# A nanobody interface with an Alteromonas antitoxin

The target is an MbcA/ParS/Xre antitoxin family protein from Alteromonas, possibly a single domain of it.

Target sequence: MRENHNIITSDGLAIELREFFENDEQLMNEWINTPLPILEGQKPAELFGNVEGREKLMHVLGLMKNGDTA

Starting nanobody (VHH): QVQLQESGGGLVQAGGSLRLSCAASGTISGINAMGWYRQAPGKEREFVAAILAGVITRYADSVKGRFTISRDNAKNTVYLQMNSLKPEDTAVYYCAVSYRLRLTSSTIDYWGQGTQVTVSS

Backbone model:
């Protein structure tokens, strides 16, 4: 029996972002529209459209939770 | 515990520039806001500038266009470039950090010892 709990959906990512940003939608929106060095200048908003992009963003978010820079 | 070491303060003539540095050490994992406050004699400590979430900058209206905050993530060091200094900028400048994504008086977890900036007219 296969479980699909490892797939990062747009809704799942949005929940994680809101938790990290403490529901500060203004700050969150600024961040997702900021080109990040760790994304080689891409904006987080550009990565929501597919699983690979969302996996990359979850990795970045994990680094930020541990005090690493985005 | 986090230790914050400011440097770069001093005496400068109006119109001049200074660059402040603040190096953070200790339990720095999870610091999500870093920045600067200042306190002039007889006044309350006031916000100057912050970096939030590593990349988002915020400035007090009184310093916008003159001050630039930046960060060297590899060294856990934040900088404040202060240009076009005015006598009104004279204050003790304090580095501050927070584990929260906000740099307010209620969210700041650690303060530096402060560095004096004096701008002569």
């Amino acid at each position: 029996m296969r479980e699909n709990h490892n797939i990062i959906t747009s809704d799942g990512l949005a929940i994680e972002l809101r938790e990290f940003f403490e529901n500060d939608e203004q700050l969150m929106n600024e961040w997702i529209n900021t080109p990040l060095p760790i994304l080689e200048g891409q904006k987080p908003a550009e990565l929501f459209g597919n699983v690979e992009g969302r996996e990359k963003l979850m990795h970045v978010l994990g680094l930020m939770k541990n005090g690493d820079t985005a | 515990q986090v230790q914050l070491q400011e440097s770069g303060g001093g005496l400068v003539q109006a119109g001049g520039s200074l660059r402040l540095s603040c190096a953070a050490s200790g339990t720095i994992s999870g610091i999500n806001a870093m920045g600067w406050y200042r306190q002039a004699p007889g006044k309350e400590r006031e916000f100057v500038a912050a970096i939030l979430a590593g990349v988002i900058t915020r400035y007090a209206d009184s310093v916008k266009g003159r001050f630039t905050i930046s960060r060297d993530n590899a060294k856990n060091t934040v900088y404040l470039q202060m240009n076009s200094l005015k006598p009104e900028d004279t204050a003790v400048y304090y580095c501050a950090v927070s584990y929260r994504l906000r740099l307010t008086s209620s969210t700041i977890d650690y303060w530096g010892q402060g560095t004096q900036v004096t701008v002569s007219s």

The site combines hydrophobic helical residues (F20, F21, L27, W31, M64) with acidic ones (E22, D24, E30), a loop containing T34 and L36, and the C-terminal stretch from K65 to A70. Numbering is sequential along each chain and follows no antibody scheme. Every structure and effect described here is a prediction, and none rests on a binding measurement.

Each mutant carries one swap in the parent sequence, meaning the best design up to that point.

## CDR2 and CDR1 at the hydrophobic patch and C-terminal stretch

The first swap, A53→F, replaces a CDR2 alanine that only grazes the target's F21, W31 and M64. It is predicted to stabilize the complex, and F53 enters the parent sequence. The ring lies against target F20, F21, L27 and M64, probably filling hydrophobic space that a methyl group leaves empty. Binder G30 and R71 also gain hydrogen bonds to the target backbone at N66 and G67, respectively.

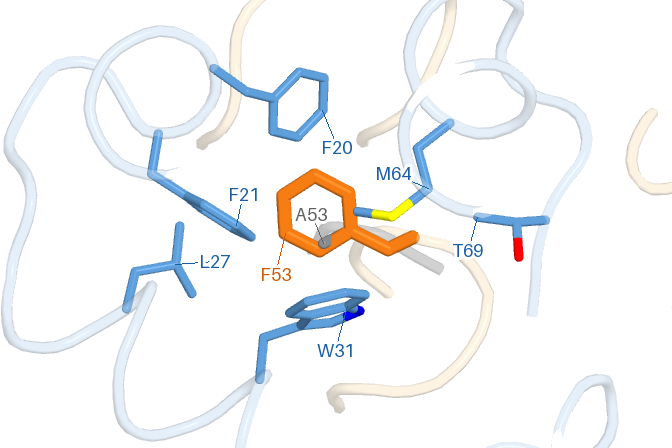
A53→F, with the old side chain in gray, the new one in orange, and target F20, F21, L27, W31, M64 and T69 in blue. Only one of the repeated predictions is pictured each time, with dashes for its possible hydrogen bonds; the text goes by what most predictions agree on, which may be fewer bonds.

In CDR1, S29→R lengthens a residue that now just brushes target N66. Predicted binding is essentially unchanged, and the serine stays. The arginine rests on N66 and hydrogen-bonds to it, but binder R71 loses its bond to the G67 backbone, so gain and loss may cancel.

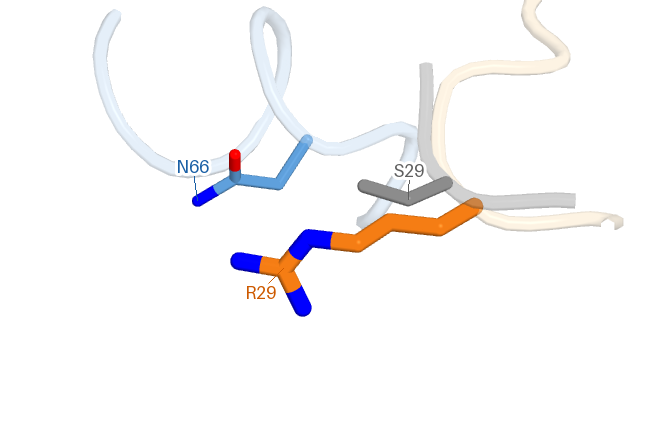
S29→R beside target N66.

## CDR3 at the patch and CDR2 at the target loop

Binder L101, in CDR3, lies against the target's F20, F21, E22 and L27. With L101→N, the modelled interaction gets weaker. The asparagine keeps only L27, and binder N32 and R71 lose their hydrogen bonds to the target backbone. In this parent sequence, nothing seems to compensate for the lost packing.

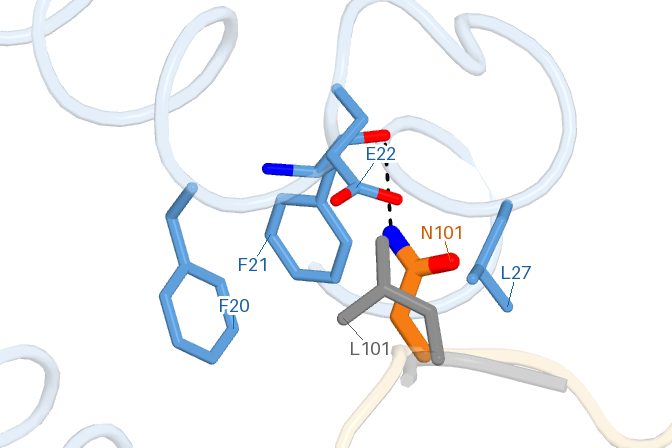
L101→N with target F20, F21, E22 and L27.

L101→W puts a large aromatic group in place of the same leucine on that patch. Predicted binding is greatly reduced. The mutant cannot be placed reliably on the target, so its contacts are unknown, but the indole may be too bulky for the space.

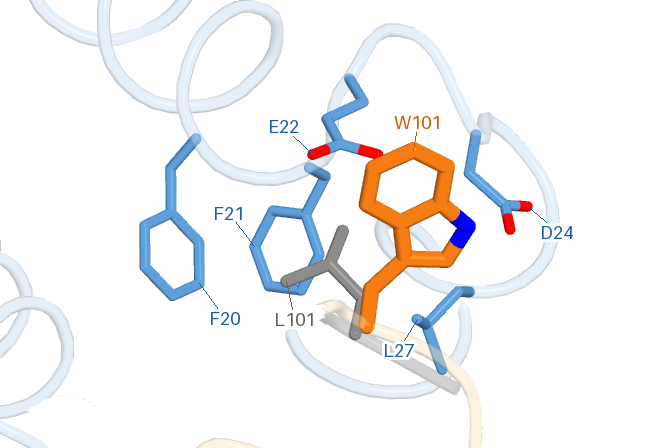
L101→W laid onto the earlier design's pose, with target F20, F21, E22, D24 and L27.

V55→M alters a CDR2 valine that sits against T34 and L36 in the target loop. The swap is predicted to destabilize the complex severely, and no dependable binding arrangement emerges. A short, branched side chain may suit this surface better than a long, flexible one.

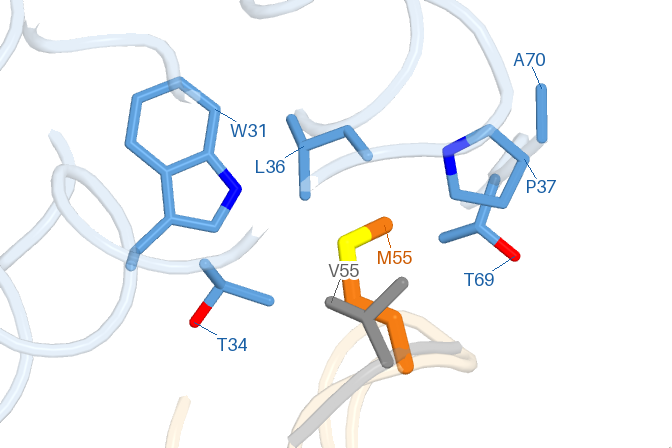
V55→M near target W31, T34, L36, P37, T69 and A70.

L101→G removes the binder side chain that meets target F20, F21, E22 and L27. The modelled interaction gets much weaker, and the nanobody's position becomes uncertain. Glycine offers no side chain to the patch and probably makes CDR3 more flexible as well.

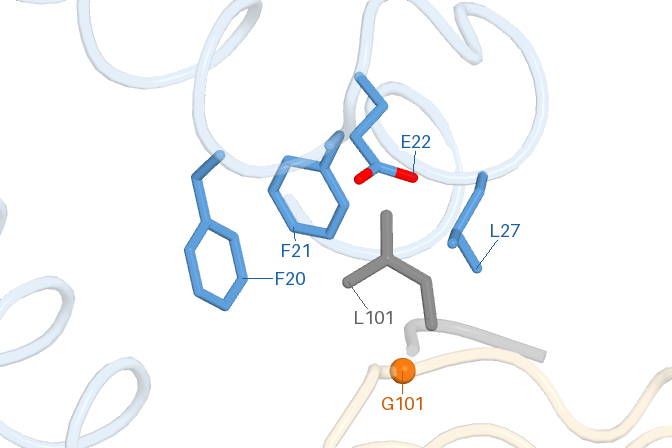
L101→G with target F20, F21, E22 and L27.

## CDR1 at the end of the C-terminal helix

Binder N32 hydrogen-bonds to the backbone of target M64, and N32→D gives it a negative charge with little change in shape. Predicted binding is sharply reduced, leaving no trustworthy model of the contacts. A carboxylate is plausibly unwelcome near the carbonyl oxygens at a helix end, especially at an already acidic site.

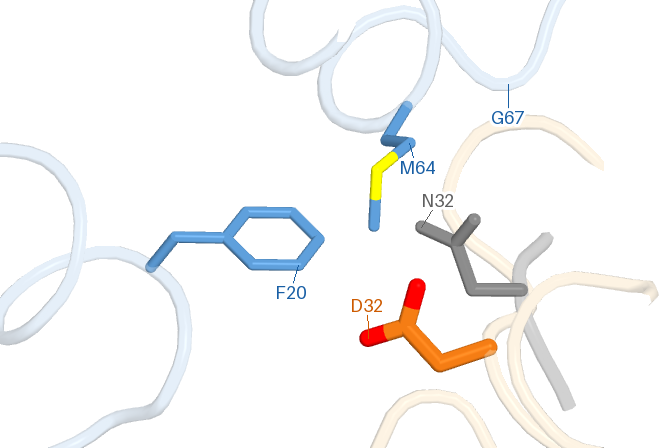
N32→D near target F20, M64 and G67.

N32→K exchanges the same M64-bonded asparagine for a long, positively charged residue. The modelled interaction gets stronger, and K32 joins F53 in the parent sequence. The lysine gives up the hydrogen bond and lies along target F20 and K65, while binder V55 loses touch with T34. Its methylene chain probably supplies useful packing, and its charge may complement the acidic surroundings.

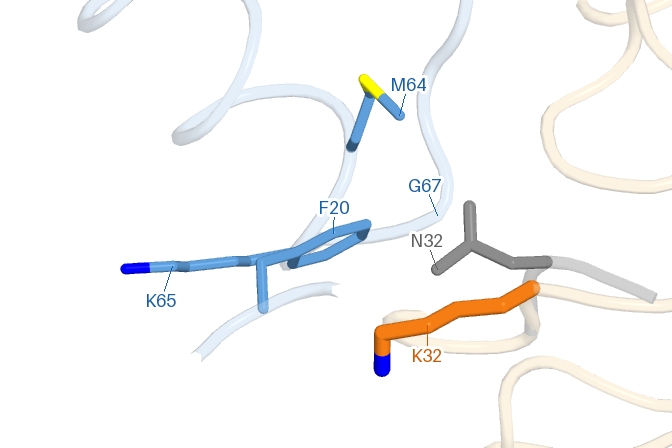
N32→K with target F20, M64, K65 and G67.

## CDR2 and CDR3 along the target's F20–W31 segment

In CDR2, I56→W enlarges an isoleucine seated on target L27, E30 and W31. This is predicted to destabilize the complex greatly. No credible docked structure results, although a reasonable inference is that the helix face leaves too little room for tryptophan.

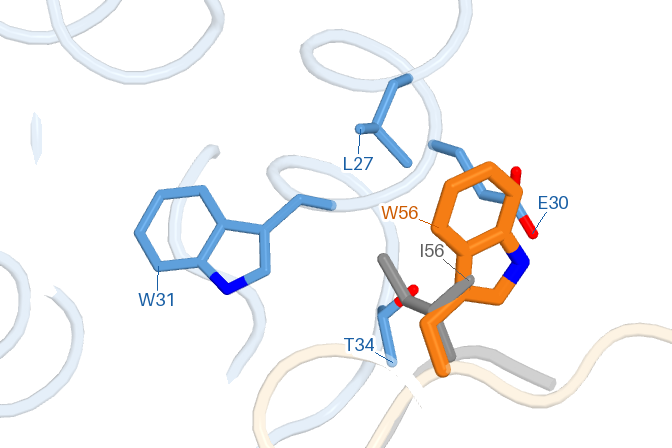
I56→W laid onto the earlier design's pose, with target L27, E30, W31 and T34.

R102→I replaces a CDR3 arginine that forms salt bridges with target E22 and D24. The modelled interaction gets far weaker. The isoleucine finds no lasting contact, binder G30 loses its backbone bond to N66, and K32 and F53 part from target K65 and L27, respectively. A new salt bridge from K32 to E22 apparently cannot make up for these losses.

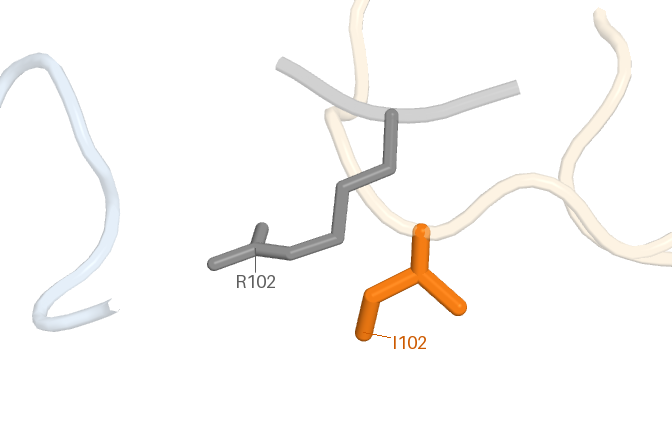
R102→I, with the old binder laid onto the new pose and no target residue near enough to draw.

L52→V shortens a CDR2 leucine that leans on target L27. Predicted binding is heavily reduced. The valine makes no consistent contact, and CDR1 loses its hold on target F20, K65 and N66, although framework N73 picks up T69. The leucine's reach may help to set the angle of the whole nanobody.

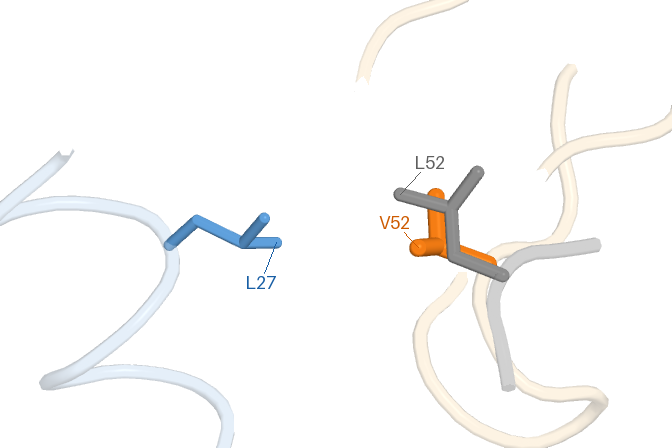
L52→V beside target L27.

R102→L puts leucine in place of the binder arginine paired with target E22 and D24. It is predicted to destabilize the complex markedly. The leucine does not engage the target steadily, and binder K32, F53 and L101 each lose some packing, while S29 gains a bond to the N66 backbone. Together with the isoleucine mutant, this suggests that hydrophobic bulk cannot stand in for charge pairing here.

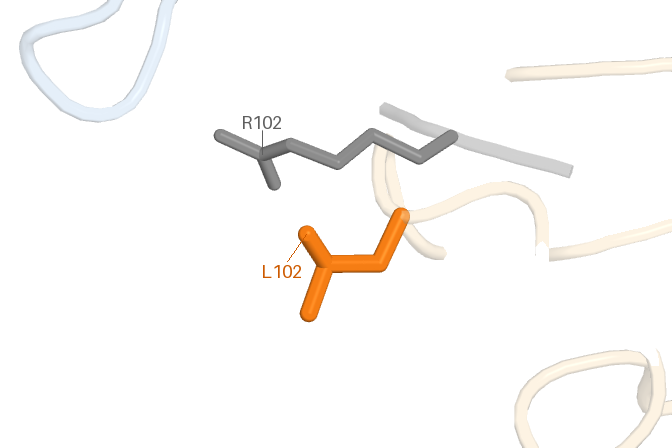
R102→L, with the old binder laid onto the new pose and no target residue within drawing range.

L101→D brings an acid to the binder position that contacts target F20, F21, E22 and L27. The modelled interaction gets much weaker. The aspartate retains packing only with L27 and sits close to the target's E22 and D24, making charge repulsion the likely cause.

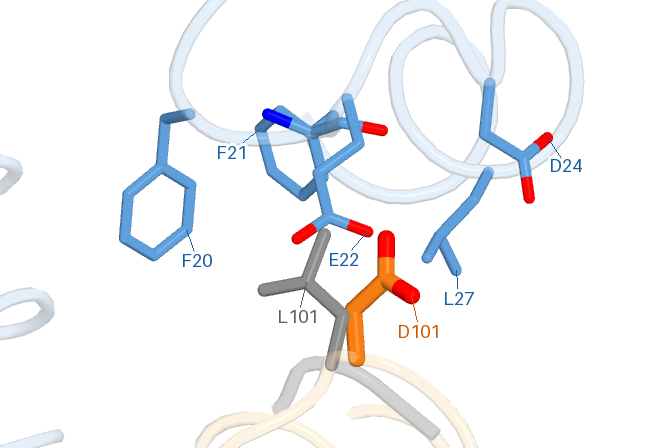
L101→D among target F20, F21, E22, D24 and L27.

## The hydrophobic patch and its rim

F53→A restores the starting residue, removing a ring that contacts target F20, F21, L27 and M64 at a position whose backbone bonds to T69. Predicted binding is reduced. The alanine only skims the site, binder G30 loses its bond to N66, and L101 loses contact with E22. This reversal supports the idea that the ring fills hydrophobic space and steadies neighbouring contacts.

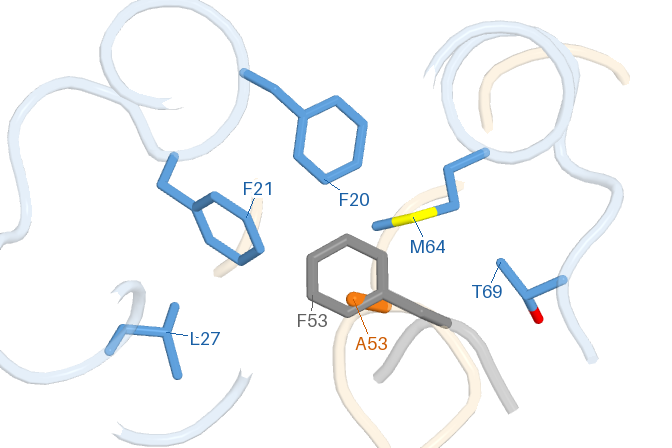
F53→A with target F20, F21, L27, M64 and T69.

K32→F places an aromatic ring where the binder's lysine runs along target F20 and K65. The swap is predicted to destabilize the complex by a wide margin. The ring keeps only F20, the backbone bond from binder G30 shifts from N66 to G67, and R71 loses its own bond to G67. Touching F20 seems insufficient without the lysine's flexibility or charge.

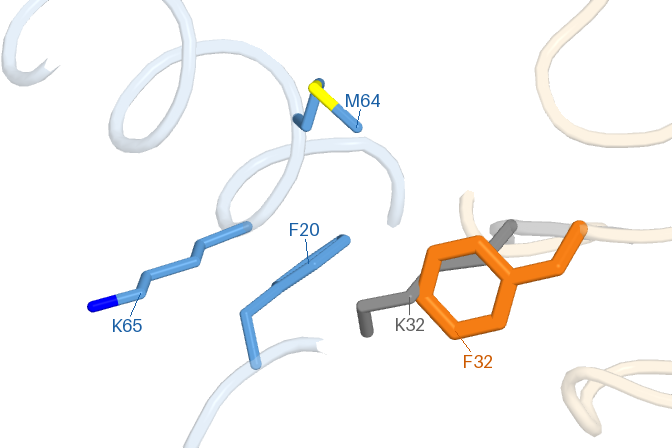
K32→F near target F20, M64 and K65.

In CDR2, R58→Y changes the salt-bridge partner of target E30. The modelled interaction gets far weaker. The tyrosine still hydrogen-bonds to E30 and binder N73 reaches T69, but K32 and F53 lose target K65 and L27, respectively. A neutral hydrogen bond appears to be a poor substitute for the charge pair.

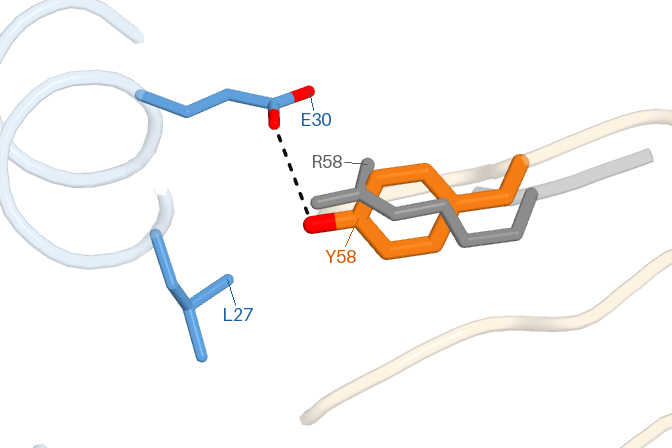
R58→Y with target L27 and E30.

F53→Y adds a hydroxyl to the binder ring nestled among target F20, F21, L27 and M64. Predicted binding is greatly reduced. The tyrosine hydrogen-bonds to the F20 backbone but leaves L27, and CDR1 loses its contacts with F20, K65 and N66 as binder K32 pairs with E22. Accommodating the hydroxyl probably shifts the nanobody at a cost greater than the new bonds repay.

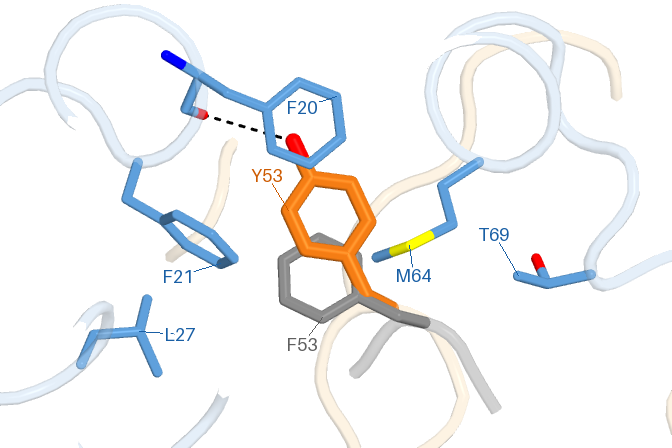
F53→Y with target F20, F21, L27, M64 and T69.

I56→E introduces a carboxylate where the binder's isoleucine covers target L27, E30 and W31. The swap is predicted to destabilize the complex severely, and the binding geometry is left unresolved. Glutamate would likely match the hydrophobic residues poorly and repel E30.

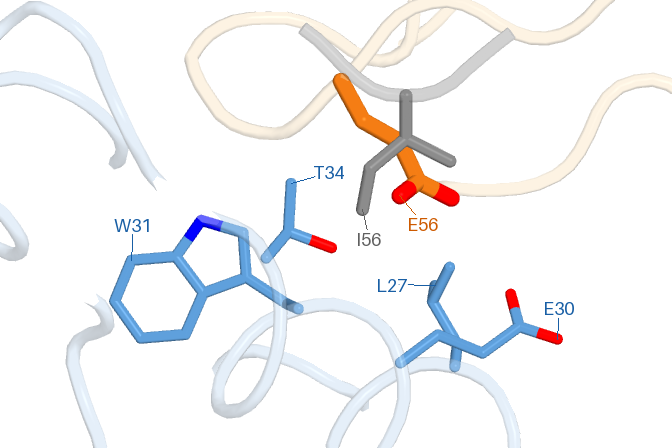
I56→E near target L27, E30, W31 and T34.

L101→N again replaces the leucine lying against target F20, F21, E22 and L27, now in a binder carrying K32. Predicted binding is improved, and N101 is carried forward. The asparagine hydrogen-bonds to the F20 backbone, while binder N73 gains contact with T69 and K32 loses K65. The same swap weakened the modelled interaction earlier, and the two parent sequences differ only at position 32. Since K32 also touches F20, it may position the interface so that the new hydrogen bond can form.

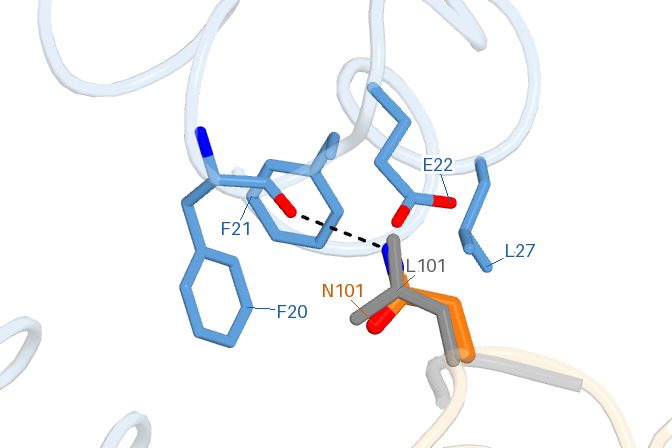
L101→N with target F20, F21, E22 and L27.

## The interface as a whole

The best design combines N32→K, A53→F and L101→N. Its predicted binding is greatly improved over the starting nanobody, although the interface is modelled with only moderate confidence.

Final sequence: QVQLQESGGGLVQAGGSLRLSCAASGTISGIKAMGWYRQAPGKEREFVAAILFGVITRYADSVKGRFTISRDNAKNTVYLQMNSLKPEDTAVYYCAVSYRNRLTSSTIDYWGQGTQVTVSS

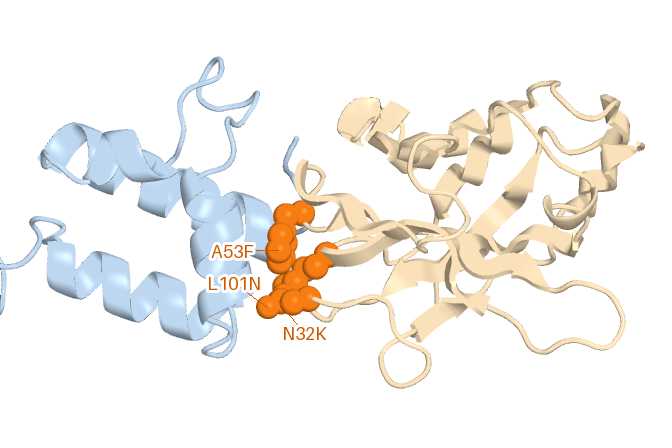
The final complex, with the target in pale blue, the binder in pale orange and the side chains that differ from the start as orange spheres.

At the centre of the site, the predictions favor phenylalanine at binder position 53, against target F20, F21, L27 and M64. Alanine appears too small there, and tyrosine's hydroxyl disruptive. Beside it they favor aliphatic residues of the existing size: V55 on target L36, I56 on L27, E30 and W31, and leucine at 52. Lengthening 55, enlarging or acidifying 56, and shortening 52 all sharply reduce predicted binding.

Around this patch, the models prefer positive charge. Binder R58 pairs with target E30 and R100 with E22, though R100 is never varied. Lysine at 32, lying on target F20, does better than asparagine and far better than aspartate or phenylalanine. R102, like L52, is not among the final model's contacts, yet its swaps argue for keeping it. Binder G30, R71 and N73 hold the C-terminal stretch at N66, G67 and T69, where an arginine at 29 brings no net gain.

At binder position 101, the predictions favor a medium-sized, uncharged side chain and disfavor glycine, tryptophan and aspartate. Leucine is preferred alongside N32 and asparagine alongside K32, so these two positions are best chosen together.